# A minibinder for the helical face of Stage II sporulation protein AA

The surface this binder covers is formed by two helical stretches of the target and the loops beside them. It mixes exposed nonpolar side chains with small polar residues and accessible backbone groups, and has positive charges around its edge. The target is Stage II sporulation protein AA, the anti-sigma F factor antagonist, from Geodermatophilaceae.

Target sequence: MDETTAPRAQGGTGQEHGTGGTTEVTTALEGDVATLTVTGELTEEARRPLVRTMTDLLLAEPGLRRVRLDTRAVSYVNSAGMAVLVQLQKLGQPRGVELVLVAPPAAVARPLQLSGLWLRFPVEE

Starting binder, 82 residues long: NFKYKKKLSKEELEYMLKFLMEFIEDYKDHYDDPTLMKFYYLIRLIDRLIKYGFSDESMKLIVKMYKKIQKDIIKFFDKENQ

Folding the sequences together gives this model.
């Protein structure tokens, strides 16, 4: 009798990484331009490391003029991730620090285009 | 590429439909009923066009309505960061 094999399944679950995925952020500074390289997913879990990195840069670098957000290795963006991008842009505005997207892949560009936010972000290759 | 075309391909319409449905699923509680009805009406129009065929007039209407709805999407993002 197979009915104790409930699952069909793997009911056991263990790990529930649903939304989080791993997000890594690294920073390089050259002159008055910082480059933040993001790997993984742009979701709510990316907010804390990205906002902290951005605010630390703004505090540490009074001459900062531009933050290049390198999103080549971003595989997924949801609406919370787009809100994070808007937040980063707003954090730079009082000091005139420009947030620029570097080579955004389709996974980043398409949600921004569909939401109407695309034209708000300068883009470079 | 959205900025060059009056017409969207079937694949572009399917992507647009998926995006709108996911956005509203997550954020419907942030909108009043008249605004939600605009989202749902557009979703239904796109779904019918995908299923039953494309006309130039229906396509122009969908593009025009989508641009208006984008203003509501943008307002959500503007408020989210206050």
């Amino acid at each position: 009798m197979d009915e104790t094999t409930a699952p069909r399944a793997q009911g056991g679950t263990g790990q529930e990484h649903g939304t989080g995925g791993t997000t890594e952020v690294t920073t390089a500074l050259e002159g008055d331009v910082a480059t933040l390289t993001v790997t993984g997913e742009l979701t709510e879990e990316a907010r804390r490391p990205l906002v902290r990195t951005m605010t630390d840069l703004l505090l540490a670098e009074p001459g900062l003029r531009r933050v290049r957000l390198d999103t080549r290795a971003v595989s997924y963006v949801n609406s919370a991730g787009m809100a994070v991008l808007v937040q980063l842009q707003k954090l730079g505005q009082p000091r005139g620090v420009e947030l620029v997207l570097v080579a955004p892949p389709a996974a980043v560009a398409r949600p921004l285009q569909l939401s109407g936010l695309w034209l708000r972000f300068p883009v470079e290759e | 590429n959205f900025k060059y075309k009056k017409k969207l391909s079937k694949e572009e319409l399917e992507y647009m439909l998926k995006f709108l449905m996911e956005f509203i699923e997550d954020y419907k509680d942030h909108y009043d009923d008249p605004t939600l009805m605009k989202f749902y009406y557009l979703i239904r129009l796109i779904d019918r066009l995908i299923k039953y065929g494309f006309s130039d007039e229906s396509m122009k209407l969908i593009v025009k309505m989508y641009k208006k709805i984008q203003k509501d999407i943008i307002k959500f993002f503007d408020k989210e960061n206050q």

Every structure and outcome here is a computed prediction, and none has been tested by experiment.

The starting binder meets the target mainly through helices 1 and 3. From helix 1, Y15, M16 and F19 gather around target L114, while F23 rests on target S79. From helix 3, Y66 and Q70 hydrogen-bond to the backbone of target L114, F77 lies against target S79, M82, A83 and L117, and D78 pairs with target R120. Each step makes one or more changes to the current lead, the best design so far, and is compared with it.

## Helix 3 and the binder's tail

Step 1 combines H30Y, I73M and I74V, and the set is predicted to be helpful. In helix 3, M73 lies against target S115 and V74 against target G116, just as the isoleucines do. Binder position 30, in a loop, has no lasting contact in either form. Elsewhere, binder F19 gains target P111 and binder F77 gains target S115, while binder Q70 loses its packing against that serine. A flexible methionine and a smaller valine may let the helix settle differently, but no single change can be credited. All three are carried forward.

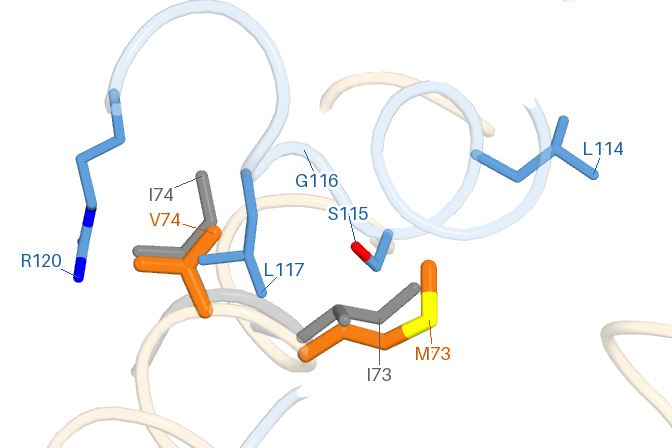
I74V and I73M beside target L114, S115, G116, L117 and R120, with old side chains in gray, new ones in orange and target residues in blue. The close-ups each come from a single predicted structure, whose polar contacts are dashed; the discussion ignores those that don't recur across predictions.

Step 2 makes the single change Y66W, and by the model the design is more likely to bind. Like tyrosine, tryptophan at this helix 3 position rests on target L114 and hydrogen-bonds to its backbone. Binder Q70 now also leans on that leucine, while binder F77 loses target S115. The indole ring keeps a hydrogen-bond donor and offers more nonpolar surface, which plausibly suits an exposed leucine. W66 joins the current lead.

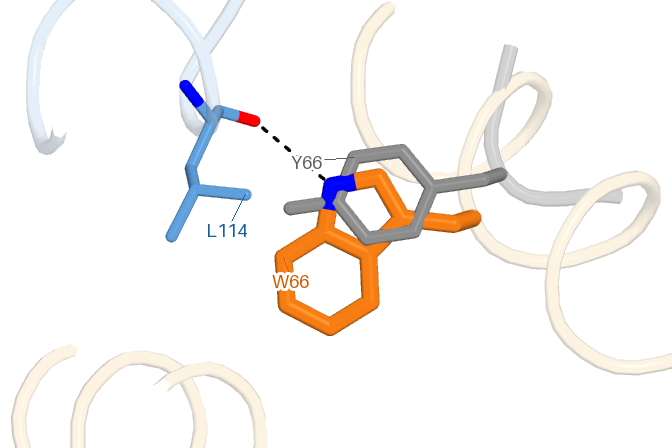
Y66W next to target L114.

Step 3 pairs K75A with E80V and is predicted to be helpful. Both positions lie late in helix 3. Neither lysine nor alanine at 75 holds a contact with the target. Binder E80 only grazes target R47 and A83, and V80 grazes A83 alone. Nearby, binder N81 loses its packing against target V86 and K90. The contacts do not explain the gain, but both changes are kept.

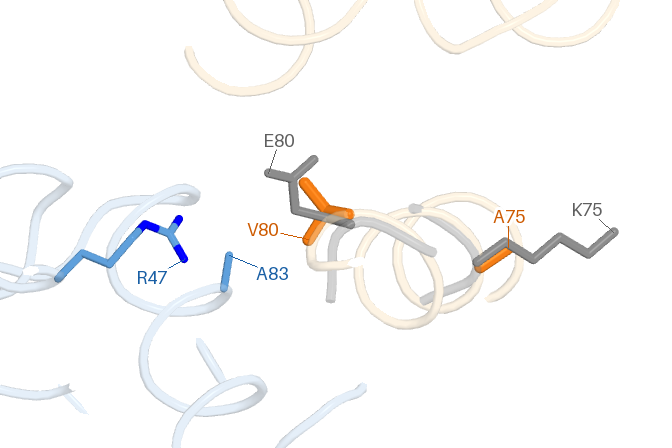
E80V and K75A, shown with target R47 and A83.

Step 4 introduces I69L and N81S, which together make binding more likely in the model. Position 69 in helix 3 stays clear of the target. In the binder's tail, S81 keeps the asparagine's hydrogen bond to the backbone of target A83 and its contact with target Q87. It gives up a hydrogen bond to target R47 and gains packing against target V86.

Helix 1 responds too: D26 now touches target N78 and hydrogen-bonds to both the side chain and backbone of target S79, while binder M16 leaves target L114. This suggests a small reseating of the binder, which either change could cause. Both pass into the current lead.

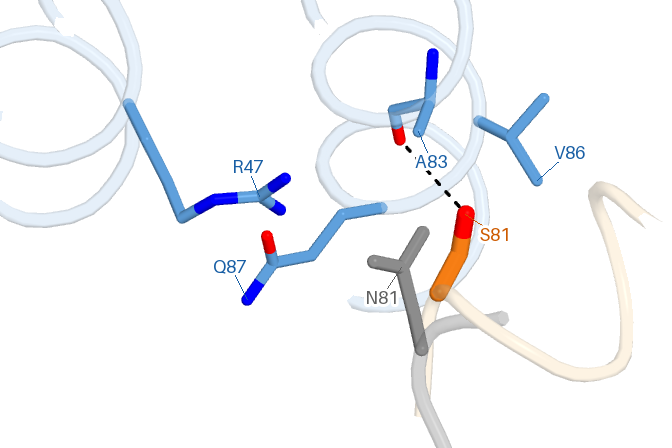
N81S among target R47, A83, V86 and Q87.

## Helix 1 across the target's face

Step 5 tries E22K with I50V, and the pair is predicted to be harmful. Binder E22, in helix 1, hydrogen-bonds to target Y76, whereas K22 only brushes it. A carboxylate can accept a hydrogen bond from the tyrosine hydroxyl and a charged lysine cannot, which offers a likely reason. Position 50, in helix 2, has no stable target contact, although shortening it could affect the binder's own packing. Neither change is kept.

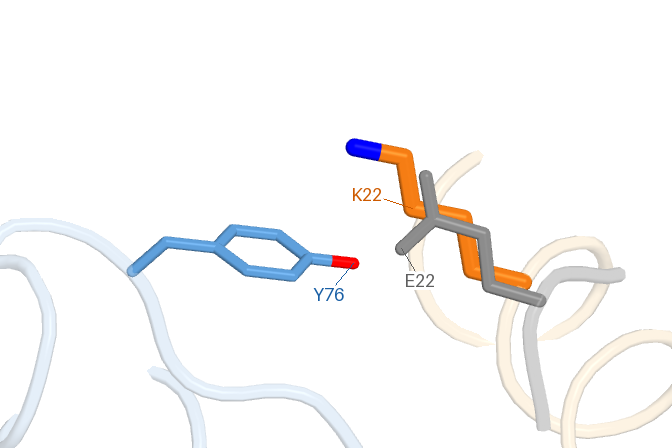
E22K beside target Y76.

Step 6 brings together N1S, S9T and Y15D, leaving a design far less likely to bind, by the model. Binder loop positions 1 and 9 do not engage the target before or after. Y15, in helix 1, lies against target R110 and L114; aspartate forms a salt bridge with the arginine but abandons the leucine. Binder F23 also loses target S79. Binder D26 comes to rest against that serine but loses the bond to its backbone and the contact with target N78. An exposed salt bridge seems a poor exchange for aromatic packing, though Y15D is not tested alone. The current lead stands.

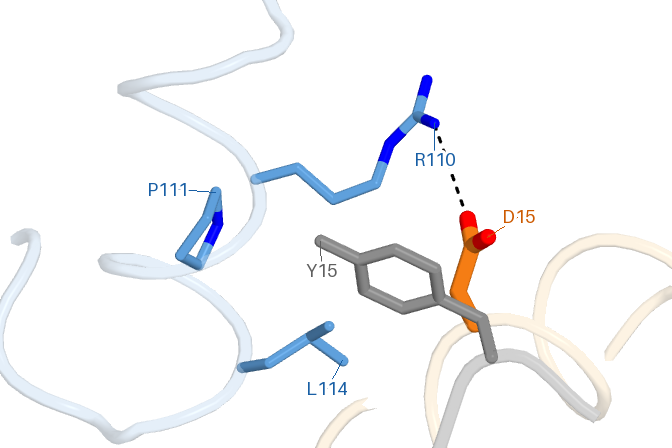
Y15D with target R110, P111 and L114.

In step 7, F23M and the reversal S81N are predicted to be very harmful. The ring of F23, in helix 1, sits against target S79, which methionine hardly reaches. Binder N81 retains the serine's contacts and adds packing against target A83, so the visible losses fall along helix 1. There, E22 loses its bond to target Y76, and D26 loses target N78 and the backbone bond to target S79. Either change might unseat this helix, since those D26 contacts first appear in the step that introduces S81. Both are discarded.

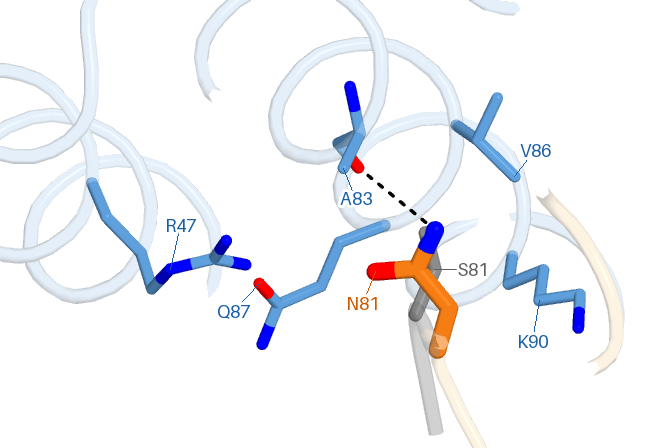
S81N near target R47, A83, V86, Q87 and K90.

Step 8 makes F19E and D78E, and the model finds binding much less likely. Binder F19, in helix 1, fills a largely nonpolar patch formed by target M82, P111, L114 and S115. With glutamate there, the binder adopts a different pose, in which E19 touches target N78 and hydrogen-bonds to target S79. In helix 3, D78 has salt bridges to target K90 and R120, plus a hydrogen bond from its own backbone to the lysine. E78 keeps only the bridge to the lysine and adds contact with target V86. The cost of burying a charge at position 19 may drive the move, but D78E could contribute. The pair is dropped.

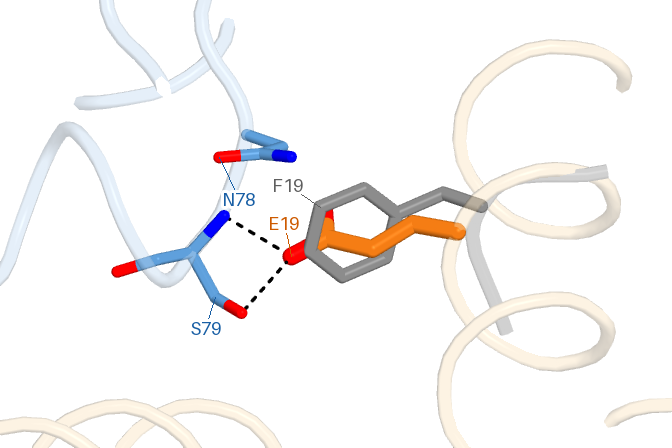
F19E beside target N78 and S79, with the old binder superimposed on the new pose.

## Peripheral positions and aromatic contacts

Step 9 combines N1S, S55N and S58E, which are predicted to be harmless but bring no gain. They sit at the binder's N-terminus, in a loop and in helix 3, respectively. None holds a target contact with either side chain, which fits the tolerance of these polar swaps. The current lead is unchanged.

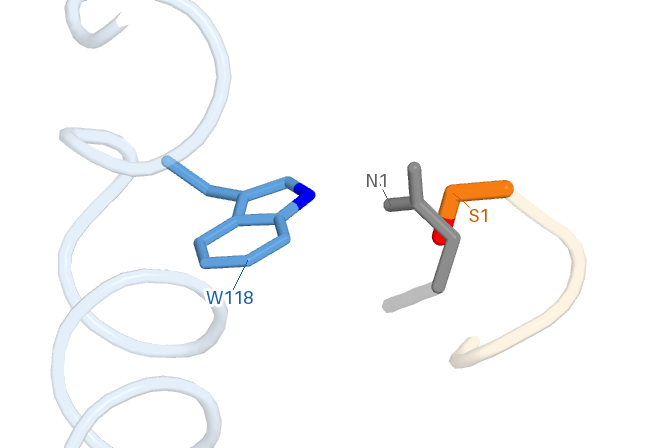
N1S, shown with target W118.

Step 10 joins Y15D to the reversal W66Y, and the design is less likely to bind, by the model. D15 again trades packing on target R110 and L114 for a salt bridge to the arginine. Y66 keeps the hydrogen bond to the backbone of target L114 but does not pack against it, so the leucine loses two aromatic partners. Binder F19, E22 and D26 also lose contacts with target P111, Y76 and N78, respectively, although binder Y27 gains a bond to the backbone of target A80. The result agrees with steps 2 and 6 in suggesting that target L114 is best kept covered. Neither change is retained.

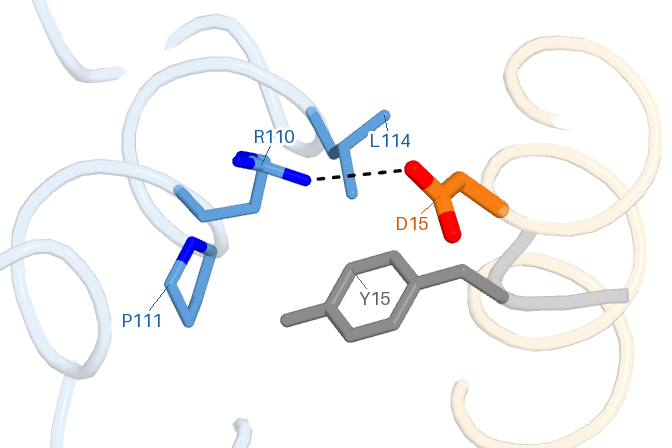
Y15D alongside target R110, P111 and L114.

Step 11 tests K79F alone, and it is predicted to be harmful. Neither side chain at this helix 3 position makes lasting contact with the target. Even so, binder D26 loses target N78 and its hydrogen bonds to target S79, while binder Y27 gains a bond to the backbone of target A80 and binder S81 reaches target K90. The effect appears indirect, and the contacts do not show how it travels to helix 1. The binder keeps K79.

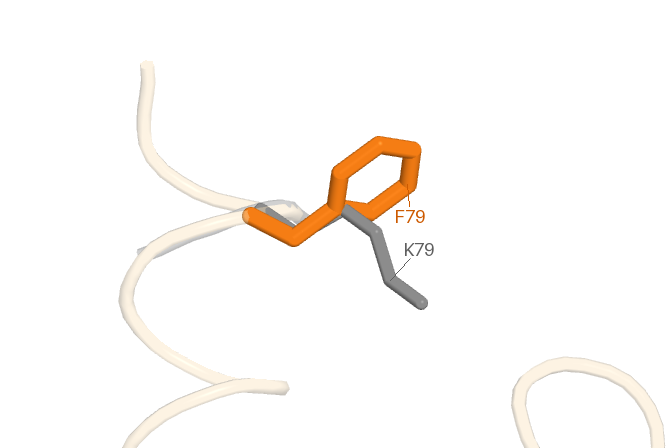
K79F on the binder, with no target residue near enough to draw.

With K3R and F77L, step 12 lowers the modelled likelihood of binding. Binder position 3, in a loop, does not engage the target in either form. F77, in helix 3, spans target S79, M82, A83 and L117, and leucine reaches all of these except A83. Nonpolar character alone may be insufficient here, with the breadth of the ring also mattering, though an effect of K3R cannot be excluded. Both changes are set aside.

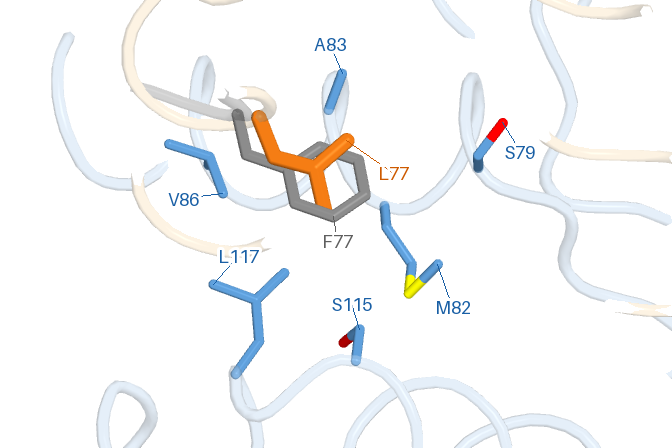
F77L among target S79, M82, A83, V86, S115 and L117.

Step 13 applies N1S, M21Q and E25G, and the model rates binding about as likely as before. Neither the binder's first residue nor helix 1 positions 21 and 25 hold a target contact, before or after. Glycine usually destabilizes a helix, but no net cost shows in this combination. The current lead stays in place.

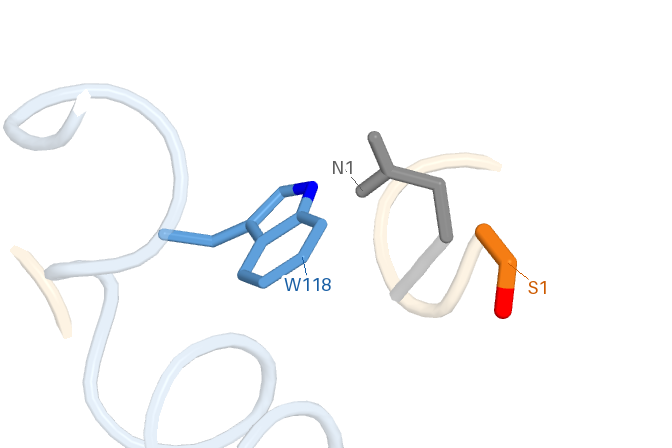
N1S in the vicinity of target W118.

Step 14 isolates N1S, which is predicted to be harmless, with no benefit. Neither asparagine nor serine settles against the target, and the change is not adopted. This neutrality suggests that the loss in step 6 comes from its other changes, with the contacts pointing to Y15D.

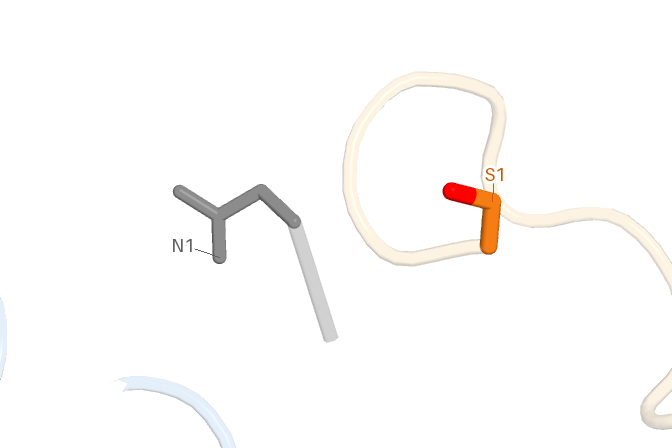
N1S with the old binder overlaid on the new pose and no target residue close enough to show.

## Contacts around target S79 and L114

Step 15 couples D26M with the reversal V74I, a combination predicted to be very harmful. Binder D26, in helix 1, touches target N78 and hydrogen-bonds to the side chain and backbone of target S79. Methionine lacks the carboxylate and merely skims target N78, S79 and A80. In helix 3, V74 contacts target G116 and L117, whereas I74 contacts only the glycine. Binder Y27 loses target A80, while binder M16 and S81 gain target L114 and K90, respectively. The lost hydrogen bonds are a plausible cause, but the two changes cannot be separated, and neither is kept.

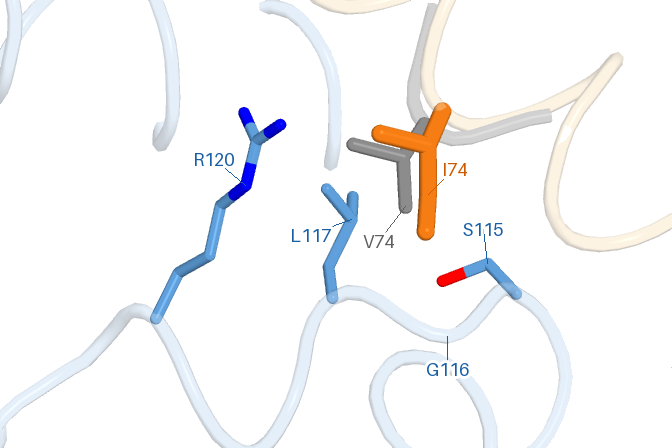
V74I beside target S115, G116, L117 and R120.

Step 16 makes F19L and D78E, and by the model the design is far less likely to bind. The binder cannot be placed reliably, so there are no new contacts to interpret. Leucine may be too small to span the patch from target M82 to L114 as F19 does, and the longer glutamate may fit poorly between target K90 and R120. Because D78E accompanies both replacements of F19, the blame cannot be divided. The current lead keeps F19 and D78.

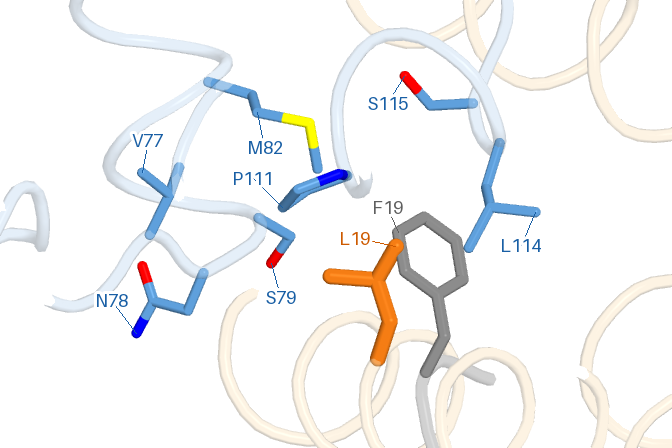
F19L with target V77, N78, S79, M82, P111, L114 and S115.

Step 17 combines Y15D, E22R and Q70L and is predicted to be severely harmful. Again the model finds no trustworthy arrangement of the complex. In the current lead, Y15 covers target R110 and L114, and E22 bonds to target Y76. Q70, in helix 3, hydrogen-bonds to the backbone of target Q113 and L114 and lies along target L114, S115 and G116. A leucine side chain cannot make those bonds, and disturbing three contact points at once probably exceeds what the interface tolerates. None of the changes is kept.

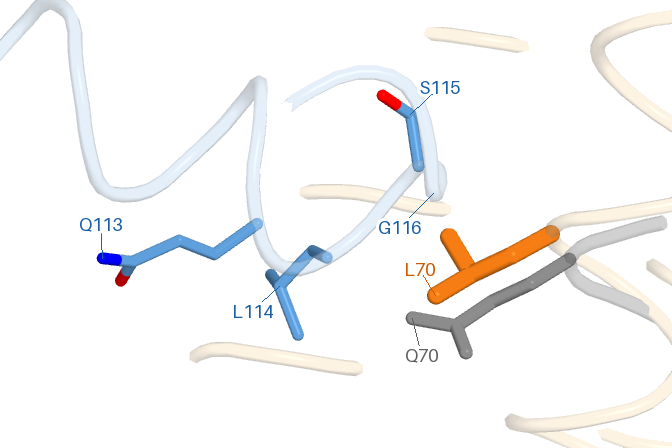
Q70L near target Q113, L114, S115 and G116, with the variant superimposed on the earlier design's pose.

## The whole interface

The best design overall is the lead produced by step 4, carrying H30Y, Y66W, I69L, I73M, I74V, K75A, E80V and N81S. By the model it is far more likely to bind than the starting design, and its interface is predicted with confidence.

Final sequence: NFKYKKKLSKEELEYMLKFLMEFIEDYKDYYDDPTLMKFYYLIRLIDRLIKYGFSDESMKLIVKMWKKLQKDMVAFFDKVSQ

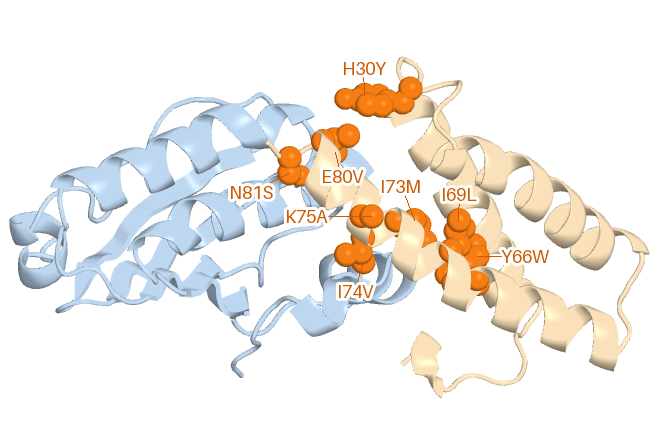
The whole final complex, with the target in pale blue, the binder in pale orange and side chains that differ from the start as orange spheres.

The predictions favor a binder that covers target L114 and its surroundings with aromatic rings at positions 15, 19 and 66. Tryptophan at 66 has the cleanest support, because it is tested alone. Phenylalanine appears preferred at binder position 23, against target S79, and at 77, across target M82, A83 and L117.

Around these rings, the predictions favor well-placed polar groups: glutamine at 70 for the backbone of target Q113 and L114, glutamate at 22 for target Y76, aspartate at 26 for target S79, and aspartate at 78 for target K90 and R120. Small residues, valine at 74 and serine at 81, also seem to fit. These preferences rest on grouped changes and so are less certain.

The predictions argue against acidic residues in place of the rings at 15 and 19, nonaromatic replacements at 19, 23 and 77, positive charge at 22, and nonpolar residues at 26 and 70. They tolerate several swaps away from the target, but phenylalanine at binder position 79 is disfavored even without a direct contact.